Antibody variants against an Activator of Hsp90 ATPase homolog 1-like protein

The target is the Activator of Hsp90 ATPase homolog 1-like protein from Nocardioides.

Target sequence: MSAPDAPLQHAVDVACDPGRAFEVFTDLGSWWDPASTPDPEAFAGPEVVPGVDGEVVLLVGGERRPLGRVTTWEPGVRYAQTYRPHWWQPTDAHPTWLDVAFTAEGGVCLVEFRHGGWDATNLHLRERCSDWPDLLGRFARACVG

Starting antibody Fv, numbered sequentially along each chain: VH: QVQLQESGPGLVKPSETLSLTCTVSGFSDHLLLIHWVRQAPGKGLEWLGVIFPGGVTKYNTPFTSRLTISVDTSKNQFSLKLSSVTAADTAVYYCARLSLVLGHHWGQGTLVTVSS VL: EIVLTQSPDFQSVTPKEKVTITCRASQSVDSYLHWYQQKPDQSPKLLIKHASELVSGIPSRFSGSGSGTDFTLTINSLEAEDAATYYCQQSYSGPFTFGQGTKLEIK

A model of the two together, with the target as the first chain:
Amino acid sequence: MSAPDAPLQHAVDVACDPGRAFEVFTDLGSWWDPASTPDPEAFAGPEVVPGVDGEVVLLVGGERRPLGRVTTWEPGVRYAQTYRPHWWQPTDAHPTWLDVAFTAEGGVCLVEFRHGGWDATNLHLRERCSDWPDLLGRFARACVG
Amino acid sequence: QVQLQESGPGLVKPSETLSLTCTVSGFSDHLLLIHWVRQAPGKGLEWLGVIFPGGVTKYNTPFTSRLTISVDTSKNQFSLKLSSVTAADTAVYYCARLSLVLGHHWGQGTLVTVSS
Amino acid sequence: EIVLTQSPDFQSVTPKEKVTITCRASQSVDSYLHWYQQKPDQSPKLLIKHASELVSGIPSRFSGSGSGTDFTLTINSLEAEDAATYYCQQSYSGPFTFGQGTKLEIK
């Protein structure tokens, strides 16, 4: 039985090489589901500024709202960012992190996704992060083209 | 801990559709590939295809017009349908997880005979 | 389609001897070549992955080598339980393909 604050973990096979998988993953707007935001009709997608310390933002009604900041940028190998959507409450809940590893498996790529950094200030939000499988399915579809 | 089990009719008539199900347990979710492979009696192994998360399929070239692979995510069940079968489709059919990172897991295989 | 050709098709061998099985690919598969053992009425069992990596739980008498187009599976000091059919398989590109198999019998 996993600890109640253990990282959420998912793995997904995608039909492309790790370099392409990394490009698609970091083009968040190409696969993110507007229904995973508080205002789907104003949604213009999350965006990532490439490279360590790049901003990860959600574009809502012409405004840039924070989602996180890039902490690892290794094309085709690993991507990591802090993760704290602007709508999470209370406002002093600490950021979590996303960590994504890309591994070639001959003709396909295994993508290992983790969402961790759970502590007393944010643990109540962990159970609300149940849509990663659906989002990762959209990511996998985008990898095909 | 991961287990795969093929099921379906052992006898199918020529020109009809072969239909098999693979039930998967021990995985945390349905985002991983399940491969279909077959082996005609006394012959080698032949890769048939996969369905990717999100529903995209890849089929071995000779089968693209006859093969349909699908998934029922609520039951963690994968299905294979092969239409217009002939005696050449008689084989043991396997479903398998063929990950070099997460490990290989094969079902026990199920023999399907195509005969009048 | 990448064609894998194994040699020999069949070999009868004495226990404790060294056995070598080769696999030649019609084009480079880098190191994405894997070796399986299959006994009668059983599913295939992975022995060696990525040309030379021994899978956990497989006896150390099995080893693999090669890259590109020419690959070898070696069984040092053959045991009676090693009687089986052996397949190479490439996962470099789809469609994934298998060699035609090498059947080993023990005398």

All structures and binding effects described here are computed, and none has been checked by experiment.

The first variant, heavy-chain P53A in CDR-H2, is predicted to impair binding. Alanine frees the backbone from proline's ring, but neither design can be placed reliably on the target, so contacts cannot explain the result. The starting sequence remains the working design.

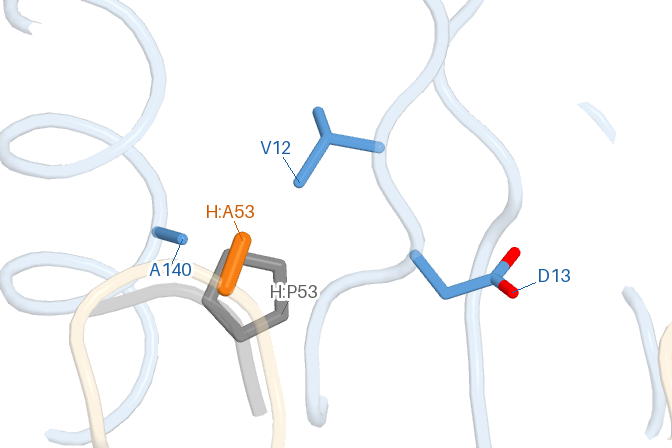
Heavy-chain P53A, with the old side chain in gray, the new one in orange, and target Val12, Asp13 and Ala140 in blue. Here and below, any dashes link polar atoms that lie close in one sampled model; the text follows the consensus of the predictions, so the two can differ.

Heavy-chain V56W, in the same loop, is also predicted to impair binding. It swaps a small branched side chain for a bulky aromatic one. The antibody's placement stays uncertain, leaving the cause open, and valine is retained.

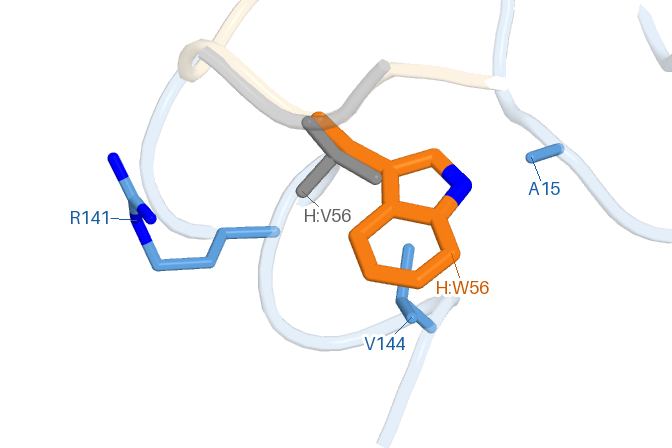
Heavy-chain V56W with target Ala15, Arg141 and Val144.

Light-chain G94F in CDR-L3 is predicted to improve binding greatly. With glycine there is no dependable binding orientation; with phenylalanine one emerges, and the ring rests against Val108 on a target strand. A hydrophobic contact where there was no side chain plausibly anchors the loop, and replacing glycine may also stiffen it. The edit enters the working design.

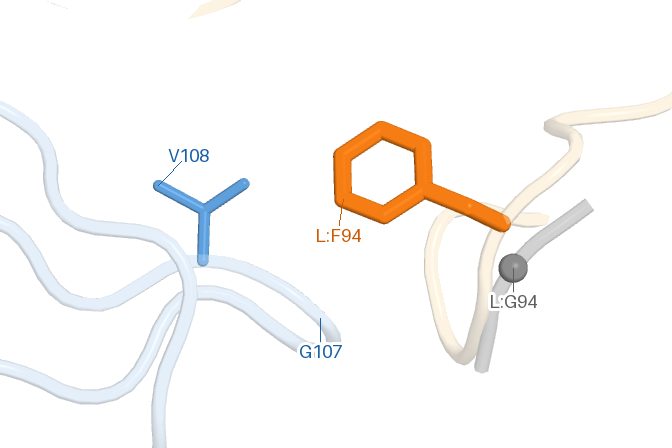
Light-chain G94F with target Gly107 and Val108.

In CDR-H1, heavy-chain L33H is predicted to impair binding. Leucine lies against target Asp13 and Val108. Histidine keeps the contact with Asp13 and adds a hydrogen bond to it, but loses Val108. The new bond apparently does not make up for the lost contact or the fit of a rigid ring, so leucine stays.

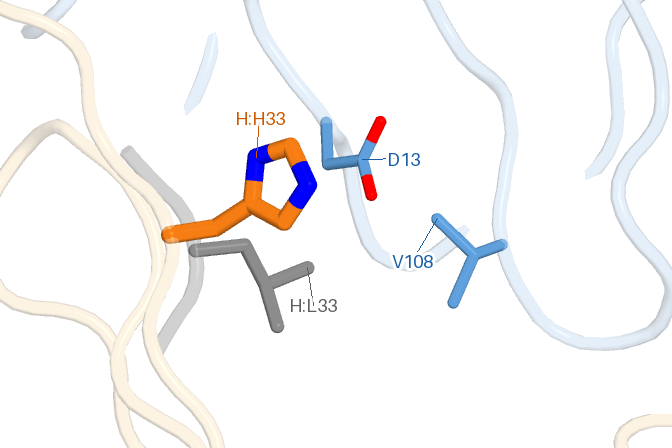
Heavy-chain L33H with target Asp13 and Val108.

Heavy-chain S99D in CDR-H3 is predicted to impair binding severely. Serine hydrogen-bonds to target Glu105, whereas the aspartate variant has no reliable placement. The likely reason is that a hydroxyl able to donate a bond to the glutamate becomes a carboxylate that repels it. Serine is kept.

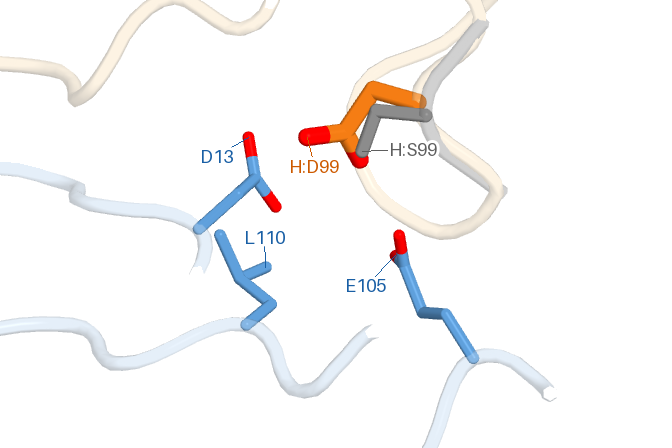
Heavy-chain S99D laid onto the earlier design's pose, with target Asp13, Glu105 and Leu110.

Two residues along, heavy-chain V101D is predicted to impair binding and is dropped. Valine contacts target Glu105 and Leu110, and its backbone hydrogen-bonds to Glu105. Aspartate still meets Leu110 but loses that bond and brings a negative charge close to the glutamate, which is probably unfavorable. Other contacts shift too: heavy-chain Leu102 gains target Ala11 and Val12, and light-chain Tyr32 bonds to the backbone of target Ala104, while CDR-H1 gives up contacts with target His10 and Ala11, including a backbone hydrogen bond.

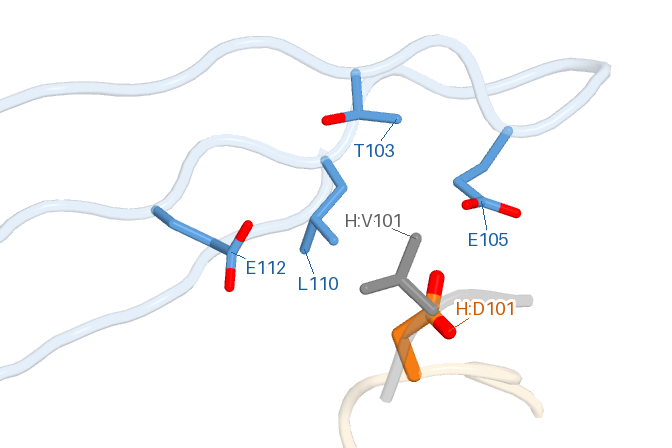
Heavy-chain V101D with target Thr103, Glu105, Leu110 and Glu112.

Heavy-chain P53A, now in the presence of light-chain Phe94, is predicted to improve binding greatly and is carried forward. Proline sits against target Val12; alanine only grazes target Val12, Gly137, Ala140 and Arg141, while light-chain Phe94 gains contact with target Gly107. A smaller, less constrained residue may let the whole antibody settle better. The same edit is unfavorable in the starting sequence, so its value depends on the rest of the design.

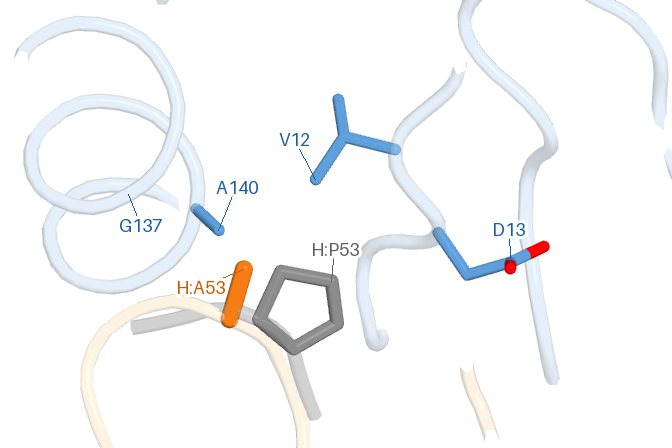
Heavy-chain P53A with target Val12, Asp13, Gly137 and Ala140.

At the beginning of CDR-H3, heavy-chain L98F is predicted to impair binding. Both side chains make only marginal contact with target Glu105, but in the variant heavy-chain Leu33 loses its contact with target Val108. The larger ring may disturb neighboring loops, an indirect cost with no evident gain. Leucine remains.

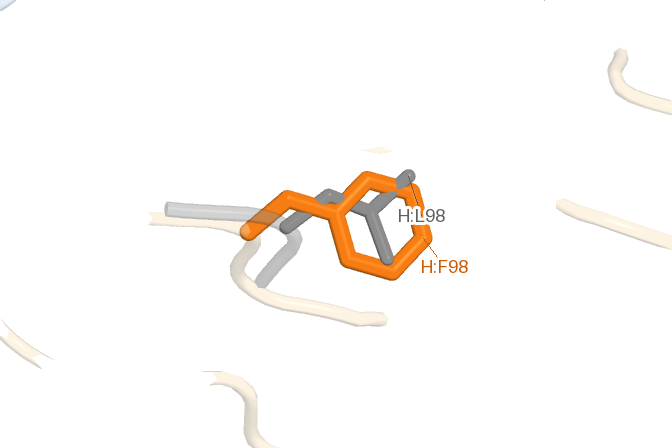
Heavy-chain L98F, with no target residue near enough to draw.

Predicted binding is essentially unchanged by heavy-chain G54S in CDR-H2. Glycine's backbone hydrogen bond to target Arg141 gives way to a simple contact, and heavy-chain Val56 loses touch with that arginine. Meanwhile, heavy-chain Leu32 gains target Ala11 and Val12, and the heavy-chain Leu33 backbone bonds to target Asp13. Gains and losses seem to cancel, and the working design keeps glycine.

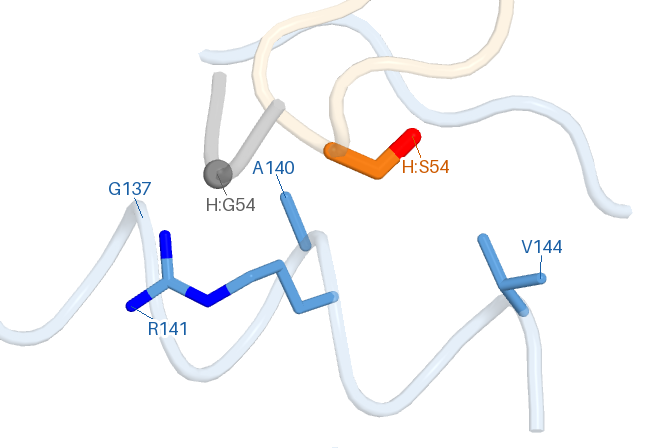
Heavy-chain G54S with target Gly137, Ala140, Arg141 and Val144.

Heavy-chain V101R likewise leaves predicted binding about the same. Arginine preserves the backbone bond to target Glu105 and the contact with target Leu110. It no longer lies against Glu105, reaching instead to target Glu112 for a salt bridge. The cost of desolvating and ordering a long charged side chain may offset that attraction, and the edit is not adopted.

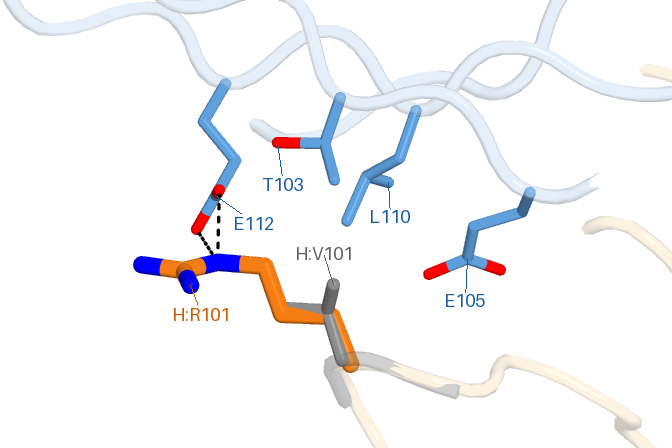
Heavy-chain V101R with target Thr103, Glu105, Leu110 and Glu112.

Repeated with heavy-chain Ala53 in place, heavy-chain V101D is predicted to impair binding severely. This time aspartate retains valine's backbone bond to target Glu105 and its contacts with target Glu105 and Leu110. The conspicuous difference is a negative charge beside the glutamate, which strengthens the case for repulsion. Valine again stays.

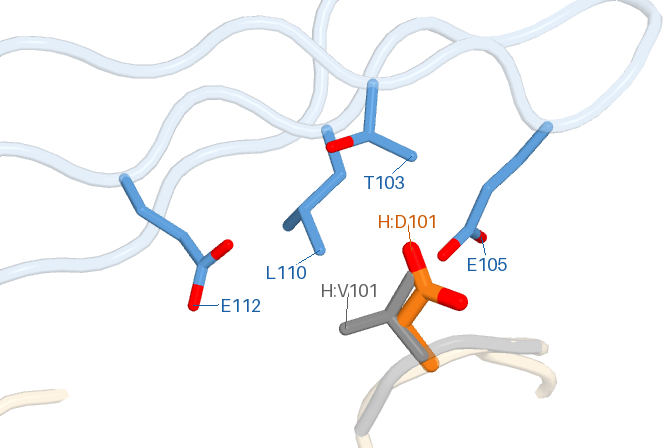
Heavy-chain V101D with target Thr103, Glu105, Leu110 and Glu112.

For light-chain Y32Q in CDR-L1, the prediction is sharply impaired binding. Tyrosine lies against target Glu105 and Gly106, where a strand runs into a loop, and with glutamine the complex loses its well-defined arrangement. A broad ring probably covers this patch in a way that a flexible amide cannot. Tyrosine is retained.

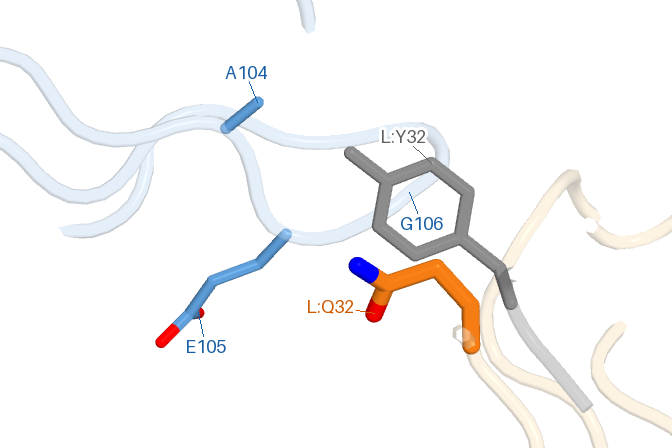
Light-chain Y32Q with target Ala104, Glu105 and Gly106.

Heavy-chain G54W is predicted to impair binding greatly. Tryptophan spreads across target Val12, Asp13, Val14, Ala140 and Arg141, but glycine's backbone bond to Arg141 disappears. Since serine loses that bond with little net effect, bulk is the likelier problem, perhaps through crowding between the target's strand and helix. The edit is discarded despite its added contacts.

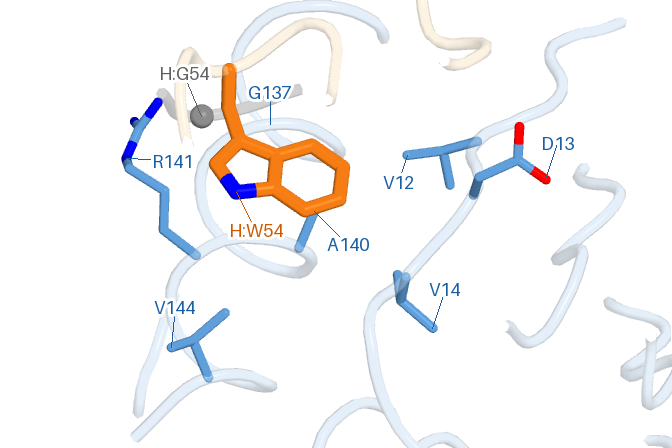
Heavy-chain G54W with target residues including Val12, Asp13, Val14, Ala140 and Arg141.

Heavy-chain L33S is predicted to improve binding and joins the working design. Leucine's contacts with target Asp13 and Val108 are exchanged for hydrogen bonds to Asp13 from both the serine side chain and its backbone. Next door, heavy-chain Leu31 gains target His10, and heavy-chain Leu32 gains target Ala11 and Val12. Histidine also bonds to Asp13 yet fares poorly, which suggests that serine's small size matters, letting CDR-H1 lie closer along the strand.

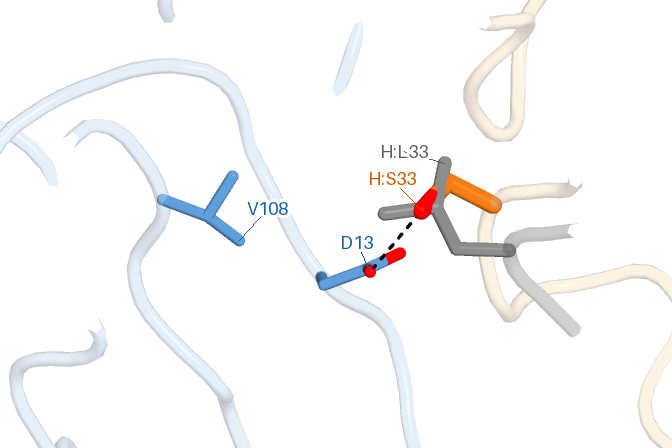
Heavy-chain L33S with target Asp13 and Val108.

Heavy-chain A53L makes no appreciable difference to predicted binding. In place of alanine's glancing contacts, leucine nestles against target Val12, Leu136 and Gly137. Heavy-chain Asp29 meets target Gln9, and both it and heavy-chain Leu31 form backbone bonds with target Ala11, but Leu31 loses target Leu136. The contacts do not show why this brings no net benefit, although they suggest that proline's drawback is rigidity more than size. Alanine stays.

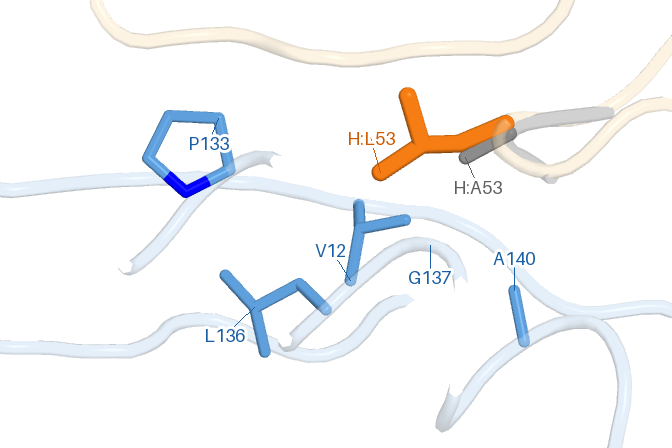
Heavy-chain A53L with target Val12, Pro133, Leu136, Gly137 and Ala140.

With light-chain S93H in CDR-L3, predicted binding holds about level. Serine only brushes target Gly107, and histidine makes no consistent contact with the target. Neither side chain appears to contribute much, and serine is kept.

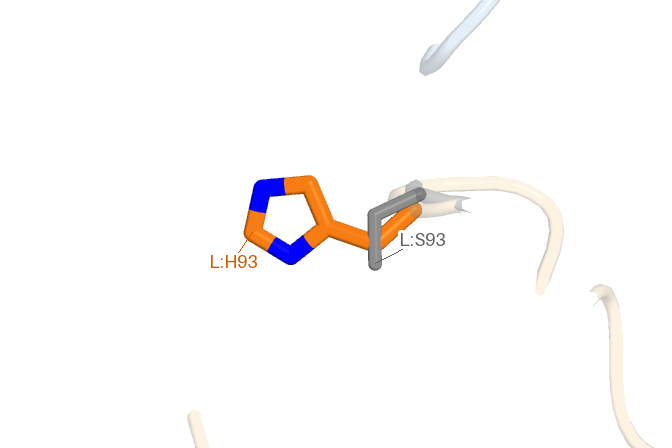
Light-chain S93H, with no target residue near enough to draw.

The best design overall combines light-chain G94F with heavy-chain P53A and L33S. It has a confidently modeled interface and is predicted to bind far better than the starting antibody.

Final sequence: VH: QVQLQESGPGLVKPSETLSLTCTVSGFSDHLLSIHWVRQAPGKGLEWLGVIFAGGVTKYNTPFTSRLTISVDTSKNQFSLKLSSVTAADTAVYYCARLSLVLGHHWGQGTLVTVSS VL: EIVLTQSPDFQSVTPKEKVTITCRASQSVDSYLHWYQQKPDQSPKLLIKHASELVSGIPSRFSGSGSGTDFTLTINSLEAEDAATYYCQQSYSFPFTFGQGTKLEIK

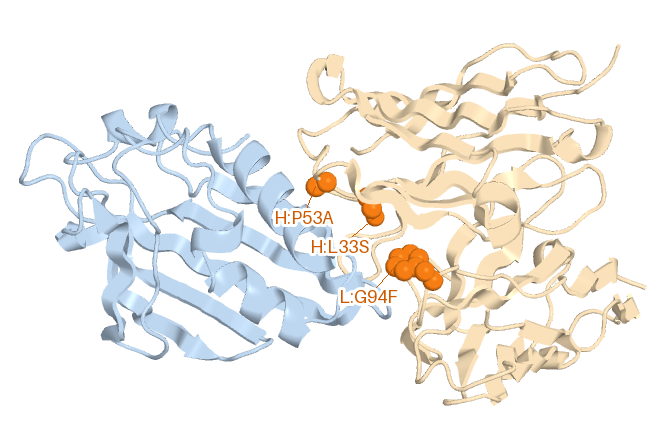
The whole final complex, with the target in pale blue, the antibody in pale orange and the side chains that differ from the start as orange spheres.

The predictions favor a binder that grips the target's stretch from Glu105 to Leu110 with both chains. On the light-chain side, that means aromatic residues at 32 and 94, with the backbones of Ser91 and Tyr92 bonding to target Gly107. On the heavy-chain side, it means a hydrogen-bond donor such as Ser99 for target Glu105, backbone bonds from Leu100 and Val101 to the same glutamate, and nonpolar contact from Val101 and Leu102 with target Leu110. Arginine is tolerated at heavy-chain 101.

Along the target strand from His10 to Val14, the models favor a small polar residue at heavy-chain 33 to bond with target Asp13, supported by hydrophobic heavy-chain Leu31, Leu32 and Phe52. Toward the target helix, alanine or leucine suits heavy-chain 53 once light-chain Phe94 is present, heavy-chain 54 is best kept small, and heavy-chain Val56 covers target Arg141 and Val144.

The predictions argue against negative charge at heavy-chain 99 or 101, against bulky rings at heavy-chain 33, 54 or 98, and against giving up the ring of light-chain Tyr32. Extra contacts or a new salt bridge are not enough by themselves to improve predicted binding.